# Tuning an antibody Fv against SecD

The target is preprotein translocase subunit SecD from Klebsiella pneumoniae.

Target sequence: MEVDMDTALGKLQEQNIDSLRSELRDKGIPYATVRKEDNYGLSIVFRDSAARDQAISYLSPRHRDLVISSQGDNSLKAVMTDERLKEAREYAGSAEH

Starting Fv, numbered sequentially along each chain: VH: EVQLQQSGAELVRPGALVKLSCKASGFTIKYIDIHWVKQRPEQGLELIGWIKAGNGKTIYDPKFQDKASITADTSSNTAYLQLSSLTSEDTAVYYCAREQDNALFYWGQGTTLTVSS VL: DIKMTQSPSSMSASLGESVTITCKASRDISKFLSWYQQKPWKSPKTLIYYASILNDGVPSRFSGSGSGQDYSLTISSLESDDTATYYCLQLESLPYTFGSGTKLELK

Folding the sequences together gives this model.
Amino acid sequence: MEVDMDTALGKLQEQNIDSLRSELRDKGIPYATVRKEDNYGLSIVFRDSAARDQAISYLSPRHRDLVISSQGDNSLKAVMTDERLKEAREYAGSAEH
Amino acid sequence: EVQLQQSGAELVRPGALVKLSCKASGFTIKYIDIHWVKQRPEQGLELIGWIKAGNGKTIYDPKFQDKASITADTSSNTAYLQLSSLTSEDTAVYYCAREQDNALFYWGQGTTLTVSS
Amino acid sequence: DIKMTQSPSSMSASLGESVTITCKASRDISKFLSWYQQKPWKSPKTLIYYASILNDGVPSRFSGSGSGQDYSLTISSLESDDTATYYCLQLESLPYTFGSGTKLELK
Repeated sequence: MEVDMDTALGKLQEQNIDSLRSELRDKGIPYATVRKEDNYGLSIVFRDSAARDQAISYLSPRHRDLVISSQGDNSLKAVMTDERLKEAREYAGSAEH
Repeated sequence: EVQLQQSGAELVRPGALVKLSCKASGFTIKYIDIHWVKQRPEQGLELIGWIKAGNGKTIYDPKFQDKASITADTSSNTAYLQLSSLTSEDTAVYYCAREQDNALFYWGQGTTLTVSS
Repeated sequence: DIKMTQSPSSMSASLGESVTITCKASRDISKFLSWYQQKPWKSPKTLIYYASILNDGVPSRFSGSGSGQDYSLTISSLESDDTATYYCLQLESLPYTFGSGTKLELK
């Protein structure tokens, strides 16, 4: 069931991406683009480091399932916690029963 | 794959009301901003308005404030454009579009509305 | 509301030439501007977003530039497939507004 697990995590990644886009737009925090990253993570490129820092402060307490940190000059990186990944893999593995 | 499938062409009389639909597939509209765009024959693109489908909040271009009503139904993954008090000026192609990363990246195929007496 | 002044309204150019289309915003839009290509009977296609980032699958002969209120789209080495109408869109503040369009025809 590795195929079902990879599909489930990929859908969760896409949902996280869409959700973070929406929250940034709601708060009025300007960003340029969102990119997929390894391990079902994502990165977001901002106009400047001030917008990036504002985004980290805003998003982190709202997403305890994500580790959100600075990446480079104007980007952030968000990855699921090890606990969330384990939980998602266990759910995908049990969905057959 | 992301797709926006719009309802079919409409031929209506002046003074009527019409409701156009835009069904999303490959994503959930709950997290997405949807825009409606008008294009009269041989004319440019005009932004009608915007909806955040997850909470139903809308903002309209002032030109369309009293003409258009935008709604969304997250359970059917569909956005709607309602146009009222139709006149010949409403004859146009109407597009729905998904906003992503500071652009309208995904467009429906368009719905042709003809208002004819 | 932000007004977008797009110029020229139409142009003719020869294969292989380079052309530039401009959009001027009524106030600073901080690179929240996108460019679209529309061919007859078709939905618009996104060329460039955030003023200068090329959309996937768009040829590199398309480029965008600008900041503040002044933005441009440049098409180098024109091909017959570039016959279309081009629009800018500001996305800095709702309601978003389009430029009036530029119809490009090849001689």

Every structure and every change in binding described here is a computational prediction, not a measurement.

## Around the target's P30 to V34 stretch

Light-chain F32 rests against target P30. True or false: a candidate with F32Y binds about as well as the starting design, our first parent? True, the predictions are about equal, so the parent stays. The tyrosine keeps the proline contact and adds a hydrogen bond to the backbone of target Y31, which may only repay the cost of taking its hydroxyl out of water.

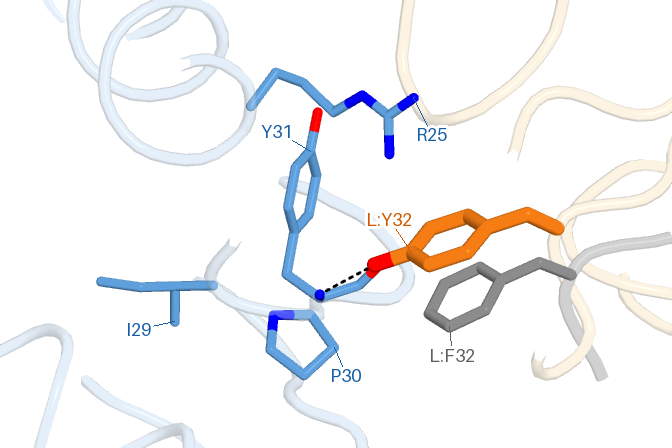
Light-chain F32Y, with the old side chain in gray, the new one in orange, and target R25, I29, P30 and Y31 in blue. Here and below, any dashes link polar atoms that lie close in one sampled model; the text follows the consensus of the predictions, so the two can differ.

Heavy-chain D101 forms a salt bridge with target R21 and hydrogen bonds to target T33 and the V34 backbone. Is D101N harmful or helpful? Harmful, the prediction says. The candidate has no reliable modelled pose, but asparagine keeps aspartate's shape without its charge, which suggests that the charge matters.

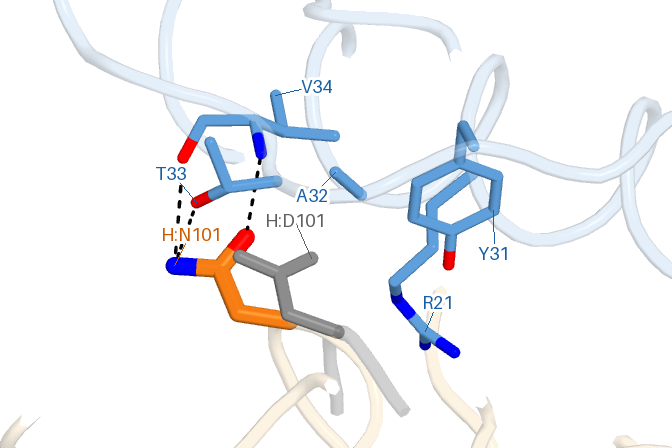
Heavy-chain D101N beside target R21, T33 and V34.

Next door, heavy-chain N102 hydrogen bonds to the backbone of target Y31 and A32. Does N102F enhance affinity, reduce it or leave it alone? It reduces predicted affinity, and the binding geometry becomes uncertain. Phenylalanine's side chain cannot make those bonds and may also be too bulky.

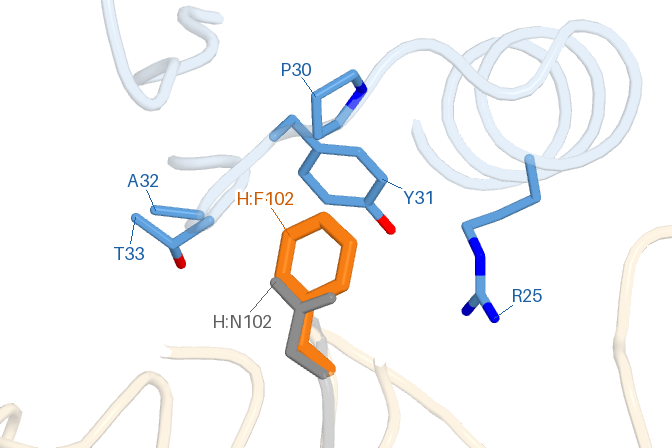
Heavy-chain N102F, laid onto the parent's pose near target Y31 and A32.

Return to heavy-chain D101, the partner of target R21, T33 and V34. Can D101Q be regarded as beneficial? No, it is predicted to be detrimental, with no dependable pose. Both neutral amides fall short, as we would expect if this site favors a negative charge.

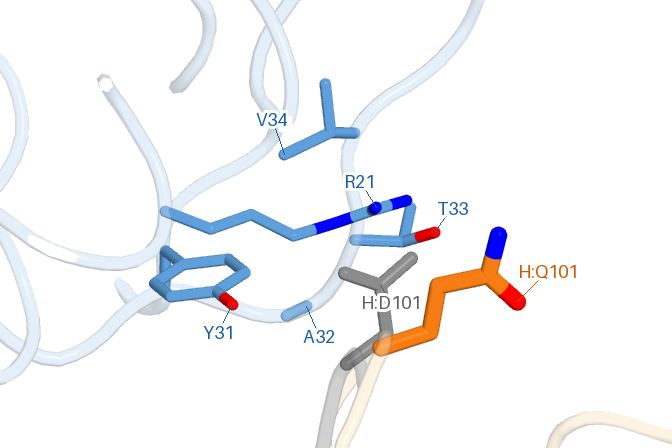
Heavy-chain D101Q, laid onto the parent's pose near target R21, T33 and V34.

## The target helix and the neighboring loop

Heavy-chain E99 pairs with target R25, while light-chain F32 lies against target P30. Is binding preserved with heavy-chain E99N/light-chain F32K? No, predicted binding falls, and the complex cannot be placed with confidence. Losing either the salt bridge or the aromatic contact could be responsible.

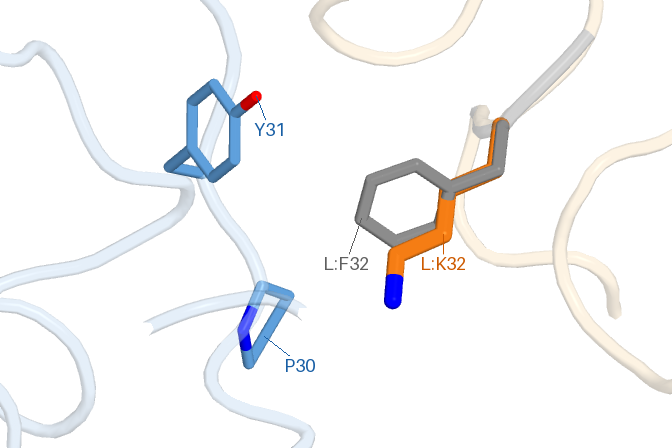
Light-chain F32K, laid onto the parent's pose near target P30 and Y31.

Heavy-chain D33 only grazes target R25, and light-chain F32 still meets target P30. Would ordering heavy-chain D33L/light-chain F32Y give us a better binder? Yes, by prediction, and this candidate becomes the parent.

The leucine packs against target R25, the tyrosine keeps the proline contact, and light-chain Y49 and I53 gain contacts with target T33. Since F32Y alone changed little, D33L probably drives the gain, alone or together with it. Arginine has a hydrocarbon stem that a leucine can cover.

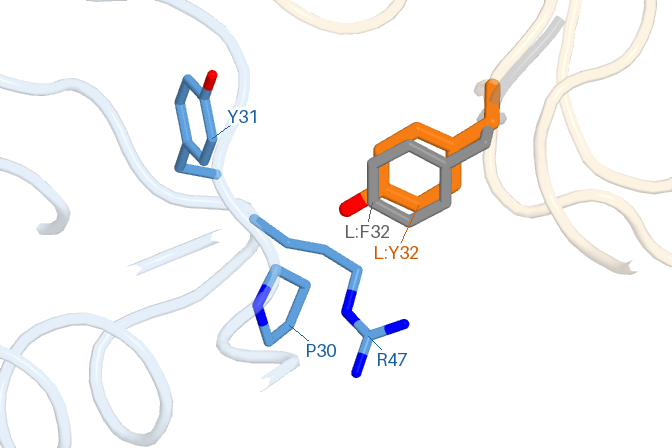
Light-chain F32Y beside target P30, Y31 and R47.

Heavy-chain R98 forms a salt bridge with target D18 but sits near the like charge of target R21. True or false: the R98H candidate and the parent bind about equally? False, the candidate is predicted to bind far worse. No trustworthy pose emerges, though the shorter, mostly neutral histidine may lack the reach and shape needed here.

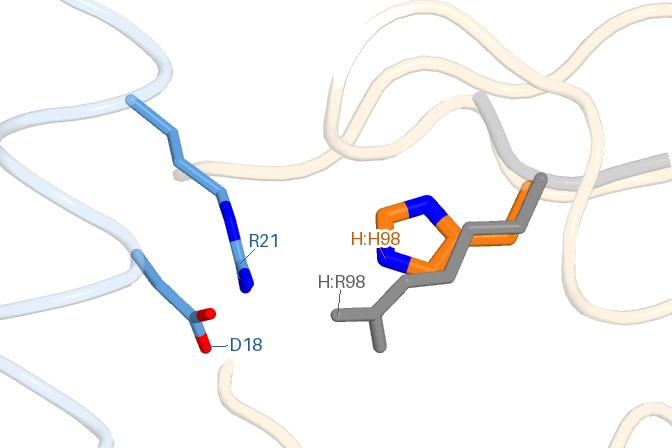
Heavy-chain R98H beside target D18 and R21.

Light-chain Y32 lies against target P30. Is Y32K harmful or helpful? Very harmful, according to the model, which finds no convincing pose. Phenylalanine and tyrosine both serve here, while both lysine candidates lose ground, so the proline probably favors a flat ring.

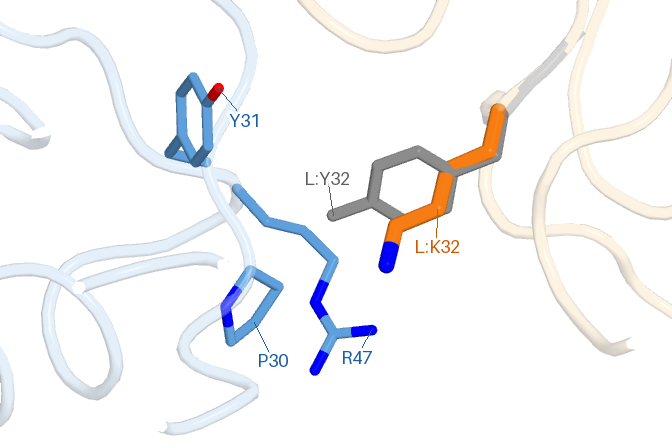
Light-chain Y32K, laid onto the parent's pose near target P30, Y31 and R47.

## The light-chain loops and the base of CDR-H3

Light-chain I53 touches target T33. Is I53Y affinity-enhancing, affinity-reducing or neutral? It is computed to be enhancing, and we carry it forward. The tyrosine spans target A32 and T33, and heavy-chain Y31 regains a contact with target S19. A broad ring plausibly covers these small strand residues better than isoleucine does.

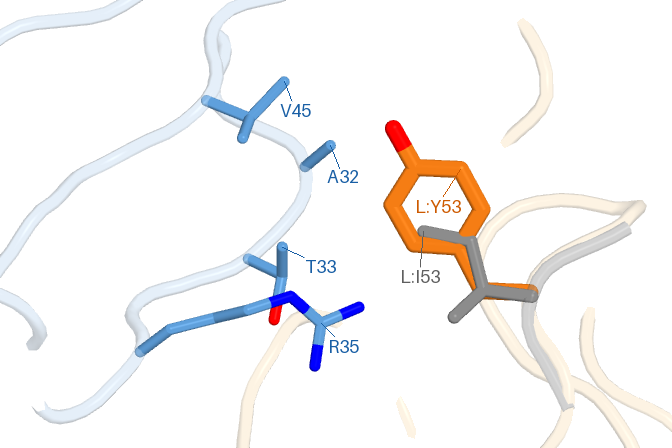
Light-chain I53Y beside target A32, T33, R35 and V45.

Consider heavy-chain R98 again, paired with target D18 and close to target R21. Can R98I be called beneficial? No, predicted binding drops sharply, and the pose is unresolved. Any relief from charge repulsion seems outweighed by losing arginine, whether through its contacts or its support of the loop.

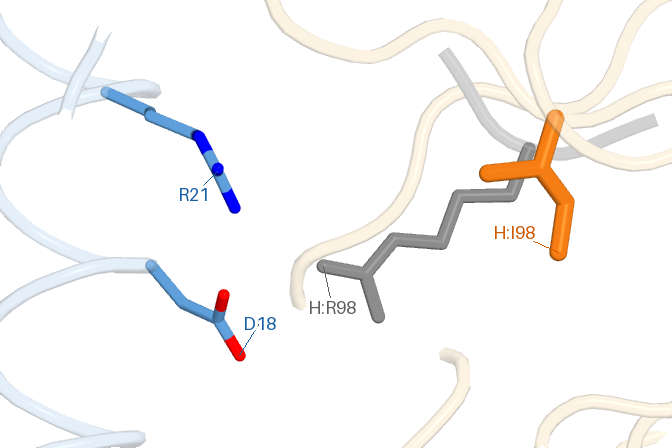
Heavy-chain R98I beside target D18 and R21.

Light-chain S30 just brushes target R47. Is binding preserved with S30G? Preserved and improved in the prediction, so the swap joins the parent. The glycine backbone hydrogen bonds to target R47, which also gains packing from light-chain Y32 and a salt bridge from light-chain E92. Removing a side chain may give the loop room or flexibility to gather around the arginine.

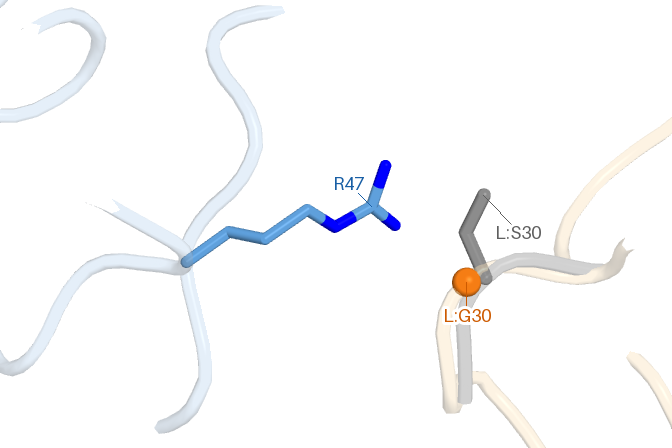
Light-chain S30G beside target R47.

## Along the helix from D18 to D26

Heavy-chain K52 hydrogen bonds to target S22 and pairs with target D26, while heavy-chain R98 pairs with target D18. Would ordering K52R/R98K give us a better binder? No, the model expects a worse one.

The new arginine holds target D26 but loses S22, and the new lysine loses target D18 while remaining near R21. Heavy-chain N102 gains a bond to target R25, but light-chain G30 loses its bond to target R47. Keeping the charges is apparently not enough, though neither swap can be singled out.

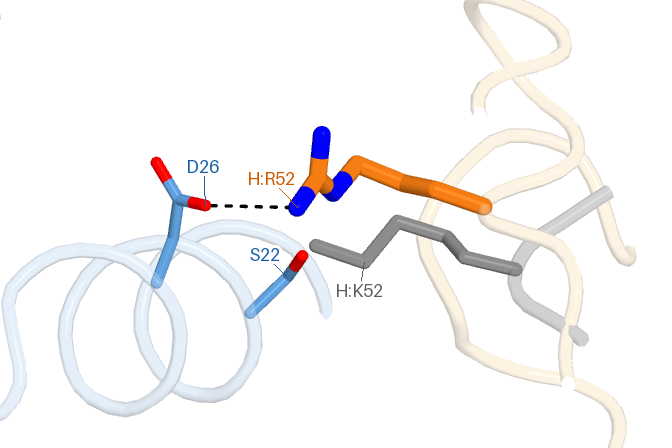
Heavy-chain K52R beside target S22 and D26.

Heavy-chain Y31 leans on target D18, and light-chain L91 makes no consistent target contact. True or false: heavy-chain Y31L/light-chain L91F binds about as well as the parent? False, it is predicted to bind far better, and both swaps are kept.

The leucine only skims target D18, S19 and S22, and the phenylalanine scarcely reaches target R25. Heavy-chain D101 gains a hydrogen bond to target Y31, while heavy-chain R98 loses its salt bridge to target D18. These contacts do not explain so large a gain or tell us which swap supplies it.

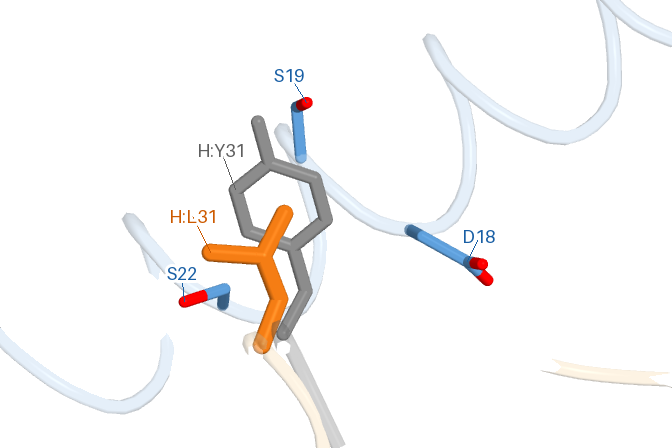
Heavy-chain Y31L beside target D18, S19 and S22.

Heavy-chain Q100 rests on target R21, and light-chain Y96 hydrogen bonds to target R25. Is heavy-chain Q100E/light-chain Y96E harmful or helpful? Harmful, in the prediction. Each glutamate forms a salt bridge with its arginine, and heavy-chain R98 regains target D18, although light-chain Y49 loses its packing against target T33. Burying two more charges and giving up a ring may cost more than the bridges return.

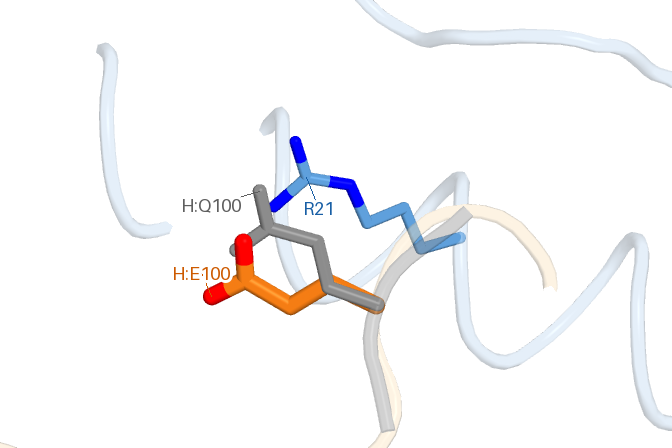
Heavy-chain Q100E beside target R21.

Heavy-chain I32 lightly touches target D18, while heavy-chain E99 both packs and pairs with target R25. Does I32F/E99D enhance affinity, reduce it or leave it alone? It greatly reduces computed affinity.

The phenylalanine presses on target D18, and the aspartate keeps the salt bridge but loses the packing. Heavy-chain L31 gains a backbone bond to target S22, while heavy-chain D101 stops packing against target Y31. The shorter acid or the larger ring might shift the loops, but we cannot separate their effects.

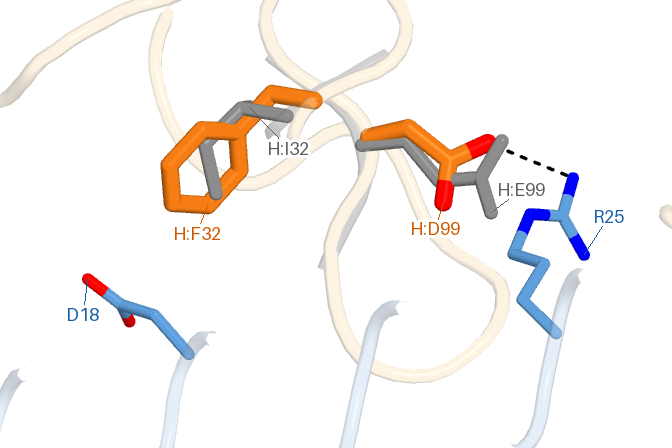
Heavy-chain I32F/E99D beside target D18 and R25.

Heavy-chain L31 skims target D18, S19 and S22, and light-chain E92 forms a salt bridge with target R47. Can heavy-chain L31Y/light-chain E92M be regarded as beneficial? No, it is modelled as detrimental, and the parent stays.

Both new side chains make only glancing contact. Heavy-chain I32, R98 and Q100 gain contacts on the helix, but target R47 loses its salt bridge and its bond to light-chain G30. Heavy-chain D101 also loses its bond to target Y31, and light-chain Y32 its packing against target P30. A looser hold on these target loops may explain the decline, and either swap could contribute.

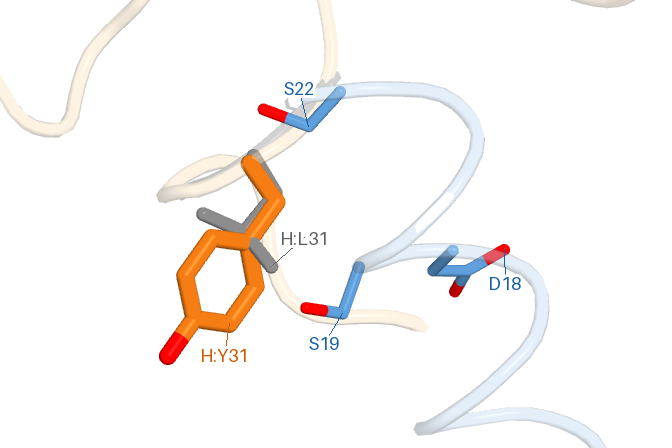
Heavy-chain L31Y beside target D18, S19 and S22.

## The whole interface

The best design carries heavy-chain Y31L/D33L and light-chain S30G/F32Y/I53Y/L91F, and it is predicted to bind far better than the start.

Final sequence: VH: EVQLQQSGAELVRPGALVKLSCKASGFTIKLILIHWVKQRPEQGLELIGWIKAGNGKTIYDPKFQDKASITADTSSNTAYLQLSSLTSEDTAVYYCAREQDNALFYWGQGTTLTVSS VL: DIKMTQSPSSMSASLGESVTITCKASRDIGKYLSWYQQKPWKSPKTLIYYASYLNDGVPSRFSGSGSGQDYSLTISSLESDDTATYYCLQFESLPYTFGSGTKLELK

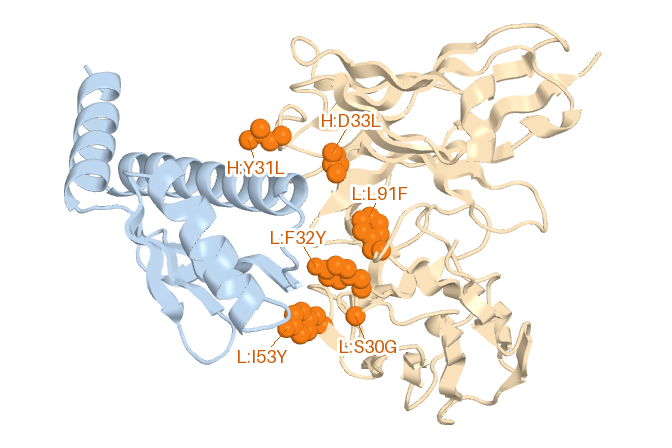
The final complex, with the target in pale blue, the binder in pale orange and the side chains that differ from the start as orange spheres.

So what does this target want? The predictions favor acids facing its arginines: heavy-chain D101 at target R21, heavy-chain E99 at target R25 and light-chain E92 at target R47. They also favor keeping heavy-chain N102 for backbone hydrogen bonding, and arginine at heavy-chain 98, even though its salt bridge comes and goes. Heavy-chain K52 and light-chain Y96 add polar contacts on the helix, though neither was changed alone.

Around this polar core, the predictions favor aromatic rings at light-chain 32 and 53, over target P30 and A32 to T33, with leucine at heavy-chain 33 against target R25 and glycine at light-chain 30 beside target R47. Heavy-chain L31 and light-chain F91 are supported only as a pair.

They argue against neutralizing heavy-chain D101, putting a bulky ring at heavy-chain 102 or placing lysine at light-chain 32, and against assuming that an extra salt bridge helps or that a swap of like charge is harmless.